# Minibinder substitutions at a strand and helix of an SDR oxidoreductase

An asparagine stands out in this site, a polar residue at the end of a strand otherwise made of isoleucine, leucine and valine. That strand and a neighbouring helix belong to the target, an SDR family NAD(P)-dependent oxidoreductase from Pseudomonadota, and the binder is an 81-residue minibinder.

Target sequence: MSQTMTTSPQHDLPFAGRVAIVTGAASGIGLATVELLHAQGARIVAVGRGDNVKALARDSIVPLVADVAQEASAARAVDTALSEFGQLDILVNNAVSSSTALGRDEP

Starting binder: LSRIDVELDENGYAIVRTDNPDVSFKPIGKPTELAGYRVFRLEAFDKNGEKGKATLFFDPKRKRYYIFVVLPSSIPIFEVN

Predicted complex (target, then binder):
């Protein structure tokens, strides 16, 4: 984001000091959620099933390739948030079990 | 952001309630242990009644619950309780 539209100083960001896991993070609504939360001060574990989630890596975003429908993978996501950021505050459950959430393209 | 409340019934199953009107939960199966967490399995239902899956972790070290939800079409966001 090259520009902010906030009316307050940066230290008042809505999610400053919060840690979120976002599932389904590599594209679509999940990716937009990662970008929005990060722009608003959150630290994020970005979880997706494919290696393409690794492209999200940056300061305060840790990617994780995992399928959270699998219990062991979901546990790894929690452990990643706790080990990397010391806490977990928000869980965005964007991973879907079907293709009904697909088919939207950005112009 | 939505929140969850977790209570255990007399048989140890997790009863999960939420202020999010778009999702509800029904416990299934007995709790297990995985990676230091107590794991509760639930069915999740969206506002249209479509069924998905939820996995609830209890972290005994921090005394916190974390819930993962996979639904056909809904995206619930939860604050950790």
């Amino acid at each position: 984001m090259s520009q902010t539209m906030t009316t307050s100083p940066q230290h008042d960001l809505p999610f400053a000091g919060r840690v979120a896991i976002v599932t389904g993070a590599a594209s679509g609504i999940g990716l937009a959620t990662v970008e929005l939360l990060h722009a608003q001060g959150a630290r994020i574990v970005a979880v997706g099933r494919g290696d393409n989630v690794k492209a999200l890596a940056r300061d305060s975003i840790v990617p994780l390739v995992a399928d959270v429908a699998q219990e062991a993978s979901a546990a790894r996501a929690v452990d990643t948030a706790l080990s990397e950021f010391g806490q977990l505050d928000i869980l965005v459950n964007n991973a879907v079990s079907s293709s009904t959430a697909l088919g939207r393209d950005e112009p | 952001l939505s929140r969850i409340d977790v209570e255990l019934d007399e048989n140890g199953y997790a009863i999960v309630r939420t202020d999010n009107p778009d999702v509800s939960f029904k416990p299934i199966g007995k709790p297990t242990e995985l990676a230091g967490y107590r794991v509760f399995r639930l069915e999740a239902f969206d506002k249209n009644g479509e069924k998905g899956k939820a996995t609830l972790f209890f972290d005994p070290k921090r005394k916190r619950y974390y819930i993962f939800v996979v639904l056909p079409s809904s995206i619930p966001i939860f604050e950790v309780n």

All structures and binding effects here are model predictions, so experiments could show something different. Each design is compared with the reference, meaning the best design so far, which is initially the starting binder.

## The pocket between strand and helix

The first substitution is F68W, and predicted affinity falls sharply. Binder F68 projects from a strand into a hydrophobic pocket formed by target I21, T23, V68, A74, A77, V78 and L91. With tryptophan there, the model cannot place the binder reliably. The larger indole probably overfills a space that suits a phenyl ring.

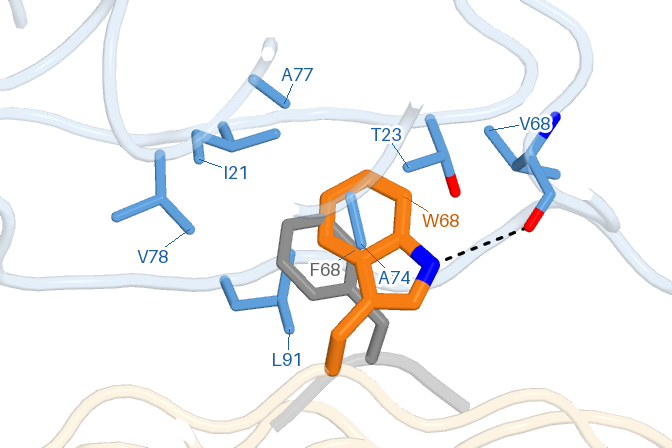
F68W beside target I21, T23, V68, A74, A77, V78 and L91, with the old side chain gray, the new one orange and target residues blue. In every panel, a dashed line is a polar contact in that particular model; the text goes by what most predictions agree on, which may be fewer bonds.

With L1S and F68V together, the complex is predicted to bind far less tightly than the reference. Binder L1, in the terminal loop, originally rests against target I90, and the variant has no dependable binding mode. Serine gives up a hydrophobic side chain and valine would leave much of the pocket empty, but their effects cannot be separated.

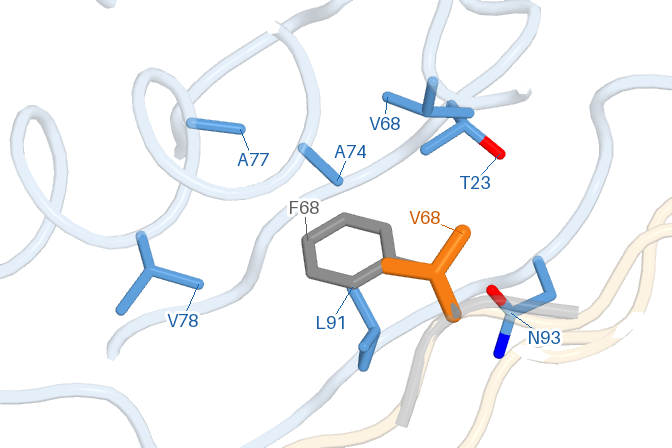
F68V laid onto the earlier pose, with target T23, V68, A74, A77, V78, L91 and N93.

Given R41Y and F68Y, the model expects greatly diminished binding. Binder R41, on a strand, forms a salt bridge with target E71 that a neutral tyrosine cannot make, while F68Y brings a hydroxyl to the pocket. The binder's placement again becomes uncertain, and this design alone cannot say which change is responsible.

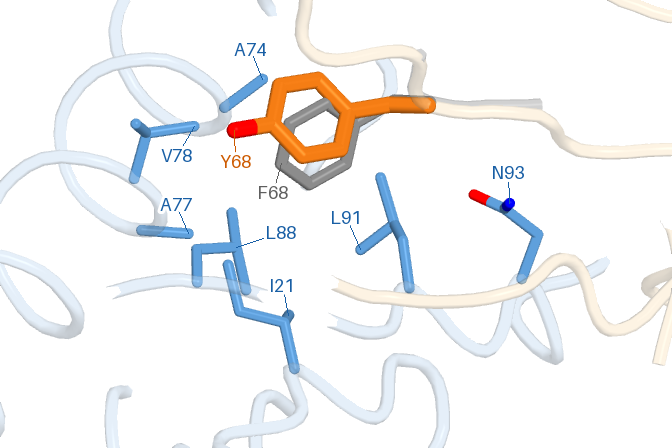
F68Y laid onto the earlier pose, with target I21, A74, A77, V78, L88, L91 and N93.

## The helix and its flanking loops

Following R62F, the complex is predicted to be less stable. Binder R62 sits in a loop against L82 of the target helix, and phenylalanine touches the same residue, so the contacts do not explain the drop. A flexible, charged side chain may simply suit this edge position better.

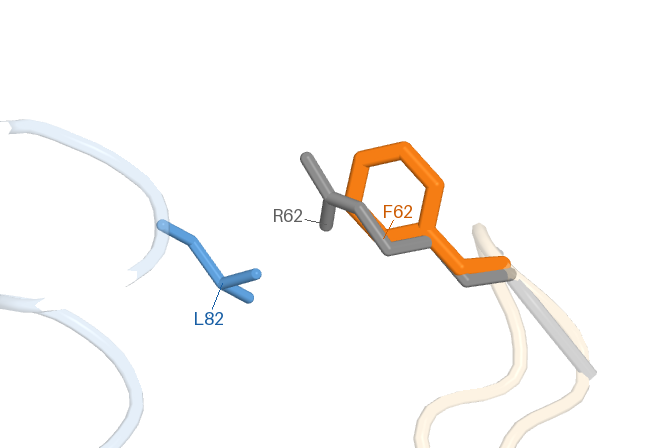
R62F next to target L82.

The next design carries V70H, with essentially no net effect on predicted binding. Binder V70, on the same strand as F68, contacts target A69, V96 and S97, whereas histidine meets target V68. Elsewhere, binder T55 reaches target E71, binder K53 loses its hydrogen bond to the target A69 backbone, and F68 loses touch with target A77. These shifts appear to balance, and the reference keeps its valine.

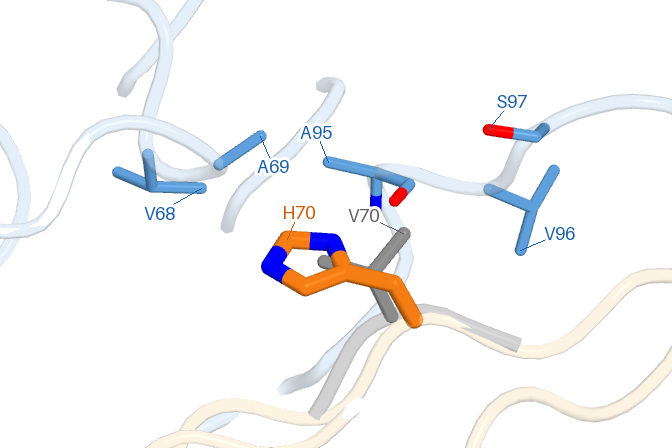
V70H among target V68, A69, A95, V96 and S97.

Predicted binding with R64P worsens. Binder R64 hydrogen bonds to the backbone of target L88, while proline makes no consistent contact, and a new touch between binder F57 and target E71 does not compensate. Proline lacks arginine's reach and hydrogen bond donors, and it may also disturb the strand it sits in.

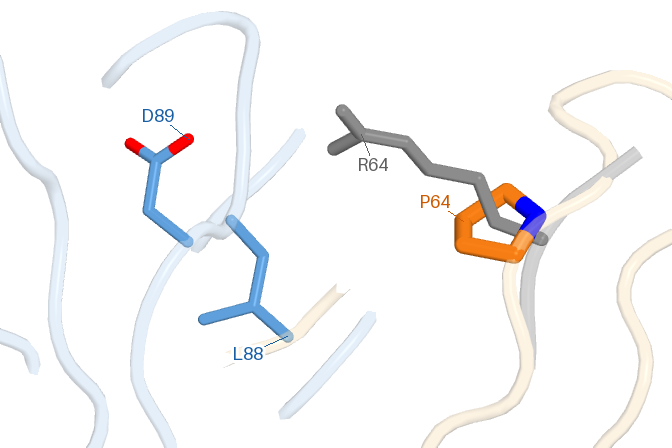
R64P near target L88 and D89.

Next come K53R and F57N, and predicted affinity declines. In the reference, these binder strand residues hold the helix and the loop before it, K53 by bonding to the target A69 backbone and F57 by covering target A74 and A75. The variant docks differently, with R53 against target P14 and N57 touching target L36 and hydrogen bonding to target Q40. Losing an aromatic cover for the alanines could contribute, though neither substitution is tested alone.

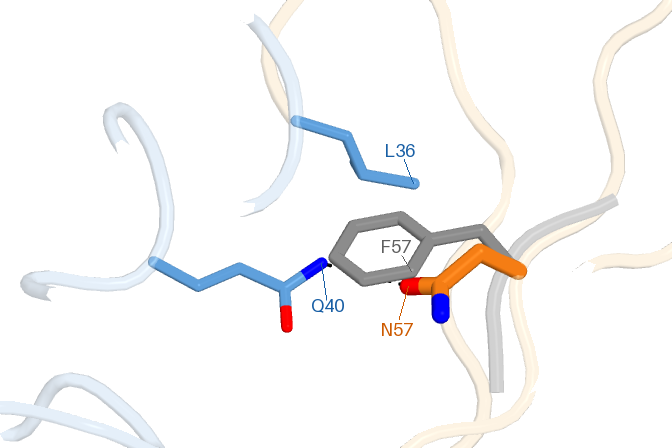
F57N with the old binder laid onto the new pose, beside target L36 and Q40.

## The helix face and pocket rim

The Y66L variant is predicted to bind much less tightly than the reference. Binder Y66, two positions along the strand from F68, lies against target V78 and L88. Leucine keeps both partners, so the contacts alone do not account for the loss. My inference is that the broad tyrosine ring covers this patch more fully.

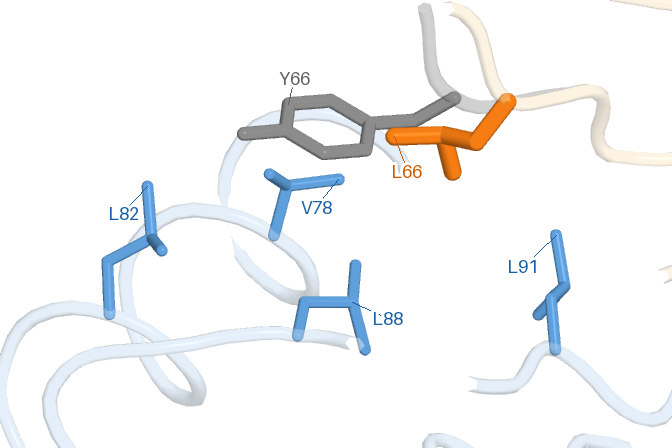
Y66L with target V78, L82, L88 and L91.

Given Y66P and F78Y, the model expects much weaker binding. Binder F78, on the edge strand, pairs backbone to backbone with target L91, which tyrosine could in principle still do. Proline at binder position 66 removes both the ring and a backbone NH from a strand. That makes it the likelier culprit, but the changes come together and no reliable pose emerges to inspect.

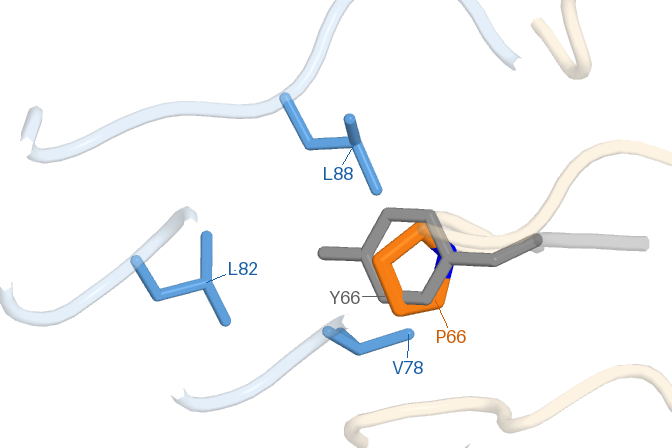
Y66P laid onto the earlier pose, with target V78, L82 and L88.

Following F68Y alone, the predicted complex is far less stable. The model finds no convincing placement once the ring that fills the target pocket gains a hydroxyl, which is probably crowded or buried without a good partner. This substitution is therefore sufficient for a loss like the one seen alongside R41Y, leaving the effect of R41Y itself unknown.

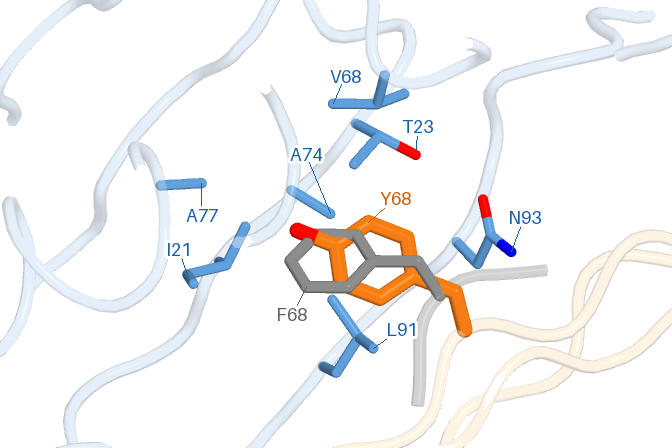
F68Y with target I21, T23, V68, A74, A77, L91 and N93.

The binder next receives Y37W, and predicted binding is severely impaired. Binder Y37 reaches from a strand across target A75, V78 and D79 on the helix, hydrogen bonding to D79. Tryptophan retains only the contact with target V78. Tyrosine seems to fit because its ring covers the nonpolar surface while its hydroxyl reaches the carboxylate.

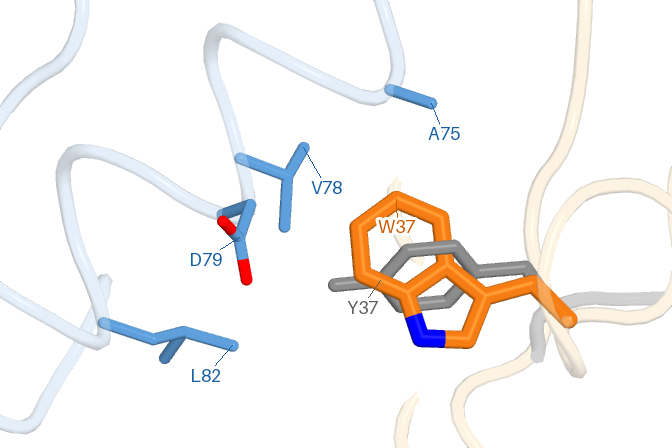
Y37W against target A75, V78, D79 and L82.

Predicted binding with R64Y weakens. The hydrogen bond from binder R64 to the target L88 backbone disappears, and tyrosine finds no lasting partner. Since proline and tyrosine both lose this bond, arginine's long, flexible donor is a plausible common explanation.

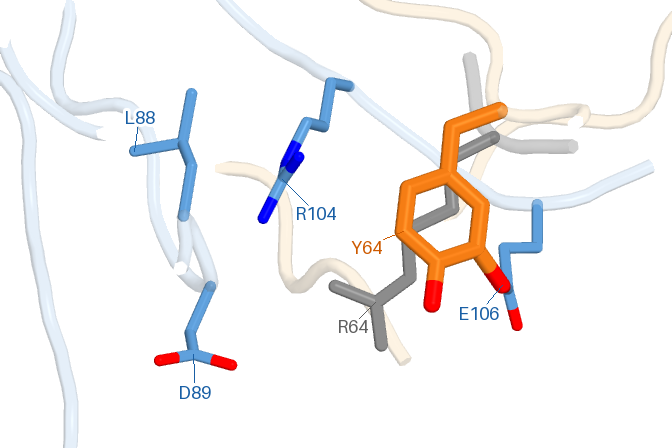
R64Y with target L88, D89, R104 and E106.

## Around target N93

With V69T, predicted affinity improves. Binder V69, the strand neighbour of F68, touches target N93 and hydrogen bonds to it through its own backbone, and threonine preserves both interactions. No new contact explains the gain, although threonine keeps the strand-friendly branched shape while offering a more polar surface to the asparagine. This design becomes the reference.

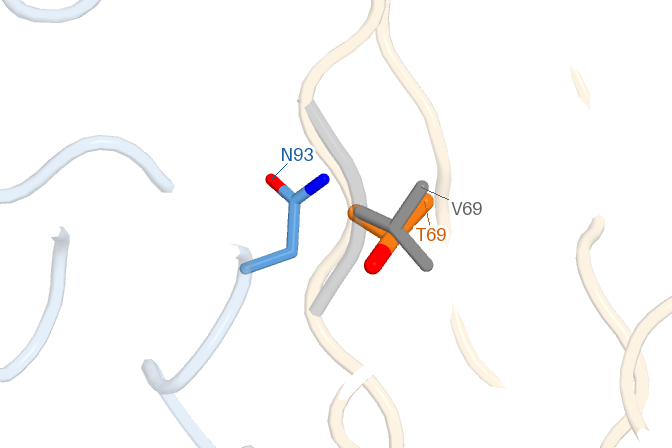
V69T beside target N93.

The L71E variant, built on T69, is predicted to bind far less tightly than the reference. Binder L71 sits in a loop and makes a backbone hydrogen bond with target S97, whereas glutamate only grazes target A95, V96 and S97. Binder P76 also loses a backbone bond to target N93, though binder V80 gains contact with target I90. The charge may unsettle the loop conformation that lines up these backbones.

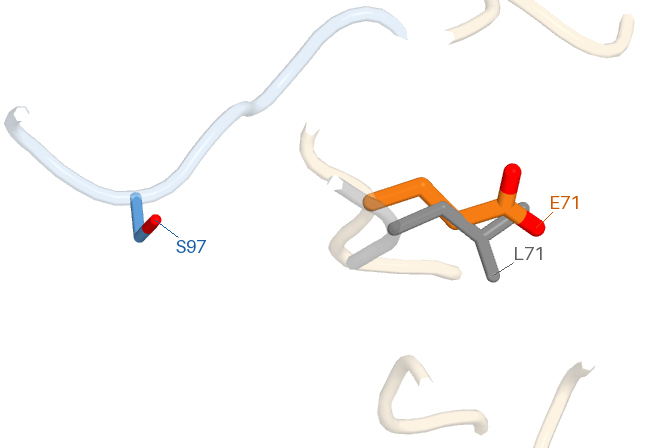
L71E near target S97.

Given P76F, the model expects improved binding. Binder P76, at the start of the edge strand, touches target N93 and bonds to it through the backbone. Phenylalanine keeps the hydrogen bonding but drops the packing contact, so the contacts do not explain the gain. Removing proline's constraint may let the strand sit more comfortably. F76 joins T69 in the reference.

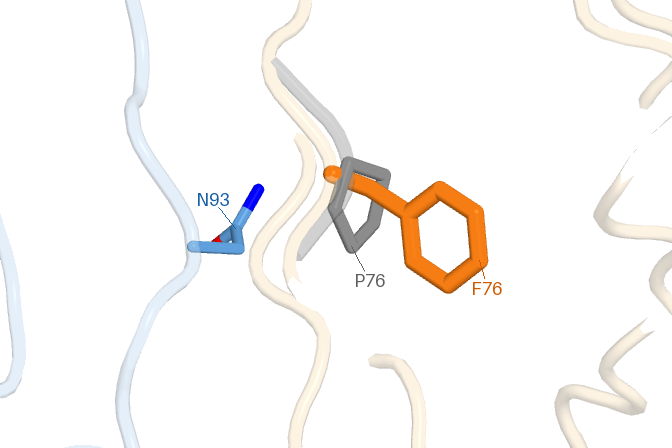
P76F beside target N93.

Following Y66H, the complex is predicted to be much less stable. Histidine at this binder position still touches target L88 but loses target V78, and a new contact between binder V70 and target A95 does not make up for it. Together with the leucine result, this suggests that the patch needs a large, mostly hydrophobic ring.

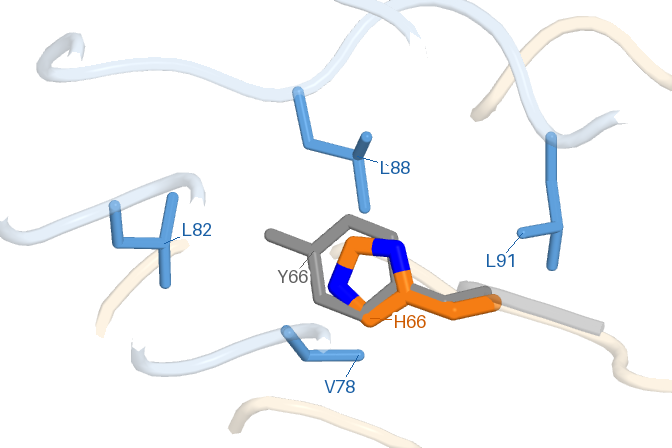
Y66H with target V78, L82, L88 and L91.

The binder then takes V70H and I75Q together, and predicted binding is enhanced. Binder H70 contacts target V68 and A69, where valine met target A69, V96 and S97. In the binder loop, I75 touched target I29 and N94, while Q75 hydrogen bonds to target T33 and N94 and lies against target V92 and N94. Binder Y66 adds target L91, F68 loses target A77, and binder L71 gives up its backbone bond with target S97.

Glutamine's amide is an appealing explanation, since V70H alone was about neutral. That comparison used an earlier reference, however, so the credit stays with the pair, and both are carried forward.

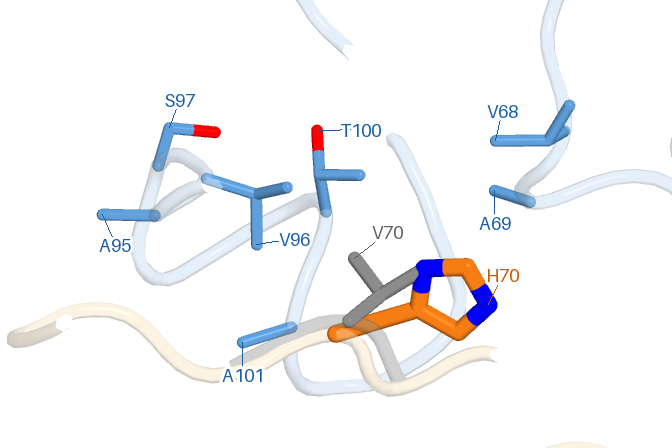
V70H, made together with I75Q, among target V68, A69, A95, V96 and S97.

## The assembled interface

The best design combines V69T, V70H, I75Q and P76F. It is predicted to bind far better than the start, with a confidently modelled interface.

Its sequence: LSRIDVELDENGYAIVRTDNPDVSFKPIGKPTELAGYRVFRLEAFDKNGEKGKATLFFDPKRKRYYIFTHLPSSQFIFEVN

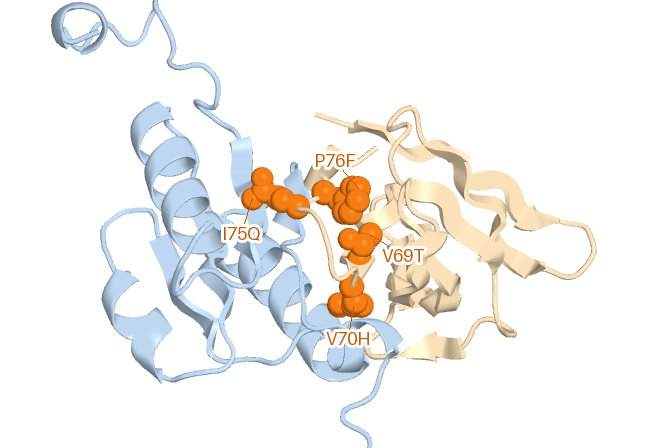
The final complex, with the target pale blue, the binder pale orange and the side chains that differ from the start as orange spheres.

The predictions favor a hydrophobic centre, with phenylalanine at binder position 68 in the pocket, Y66 over target V78 and L88, and Y37 bonding to target D79. Around it, the best design retains binder F57 on the helix alanines, salt bridges from binder R41 to target E71 and binder E79 to target R18, and backbone pairing with target D89, L91 and N93. Arginine is preferred at binder positions 62 and 64, although R64 no longer makes a steady contact in the final model.

Near target N93 and N94, the predictions favor binder T69, F76 and the H70 and Q75 pair, with L71 kept in the loop, where its backbone now bonds to target V96. They argue most strongly against enlarging or hydroxylating binder F68, putting leucine or histidine at 66, tryptophan at 37, or glutamate at 71.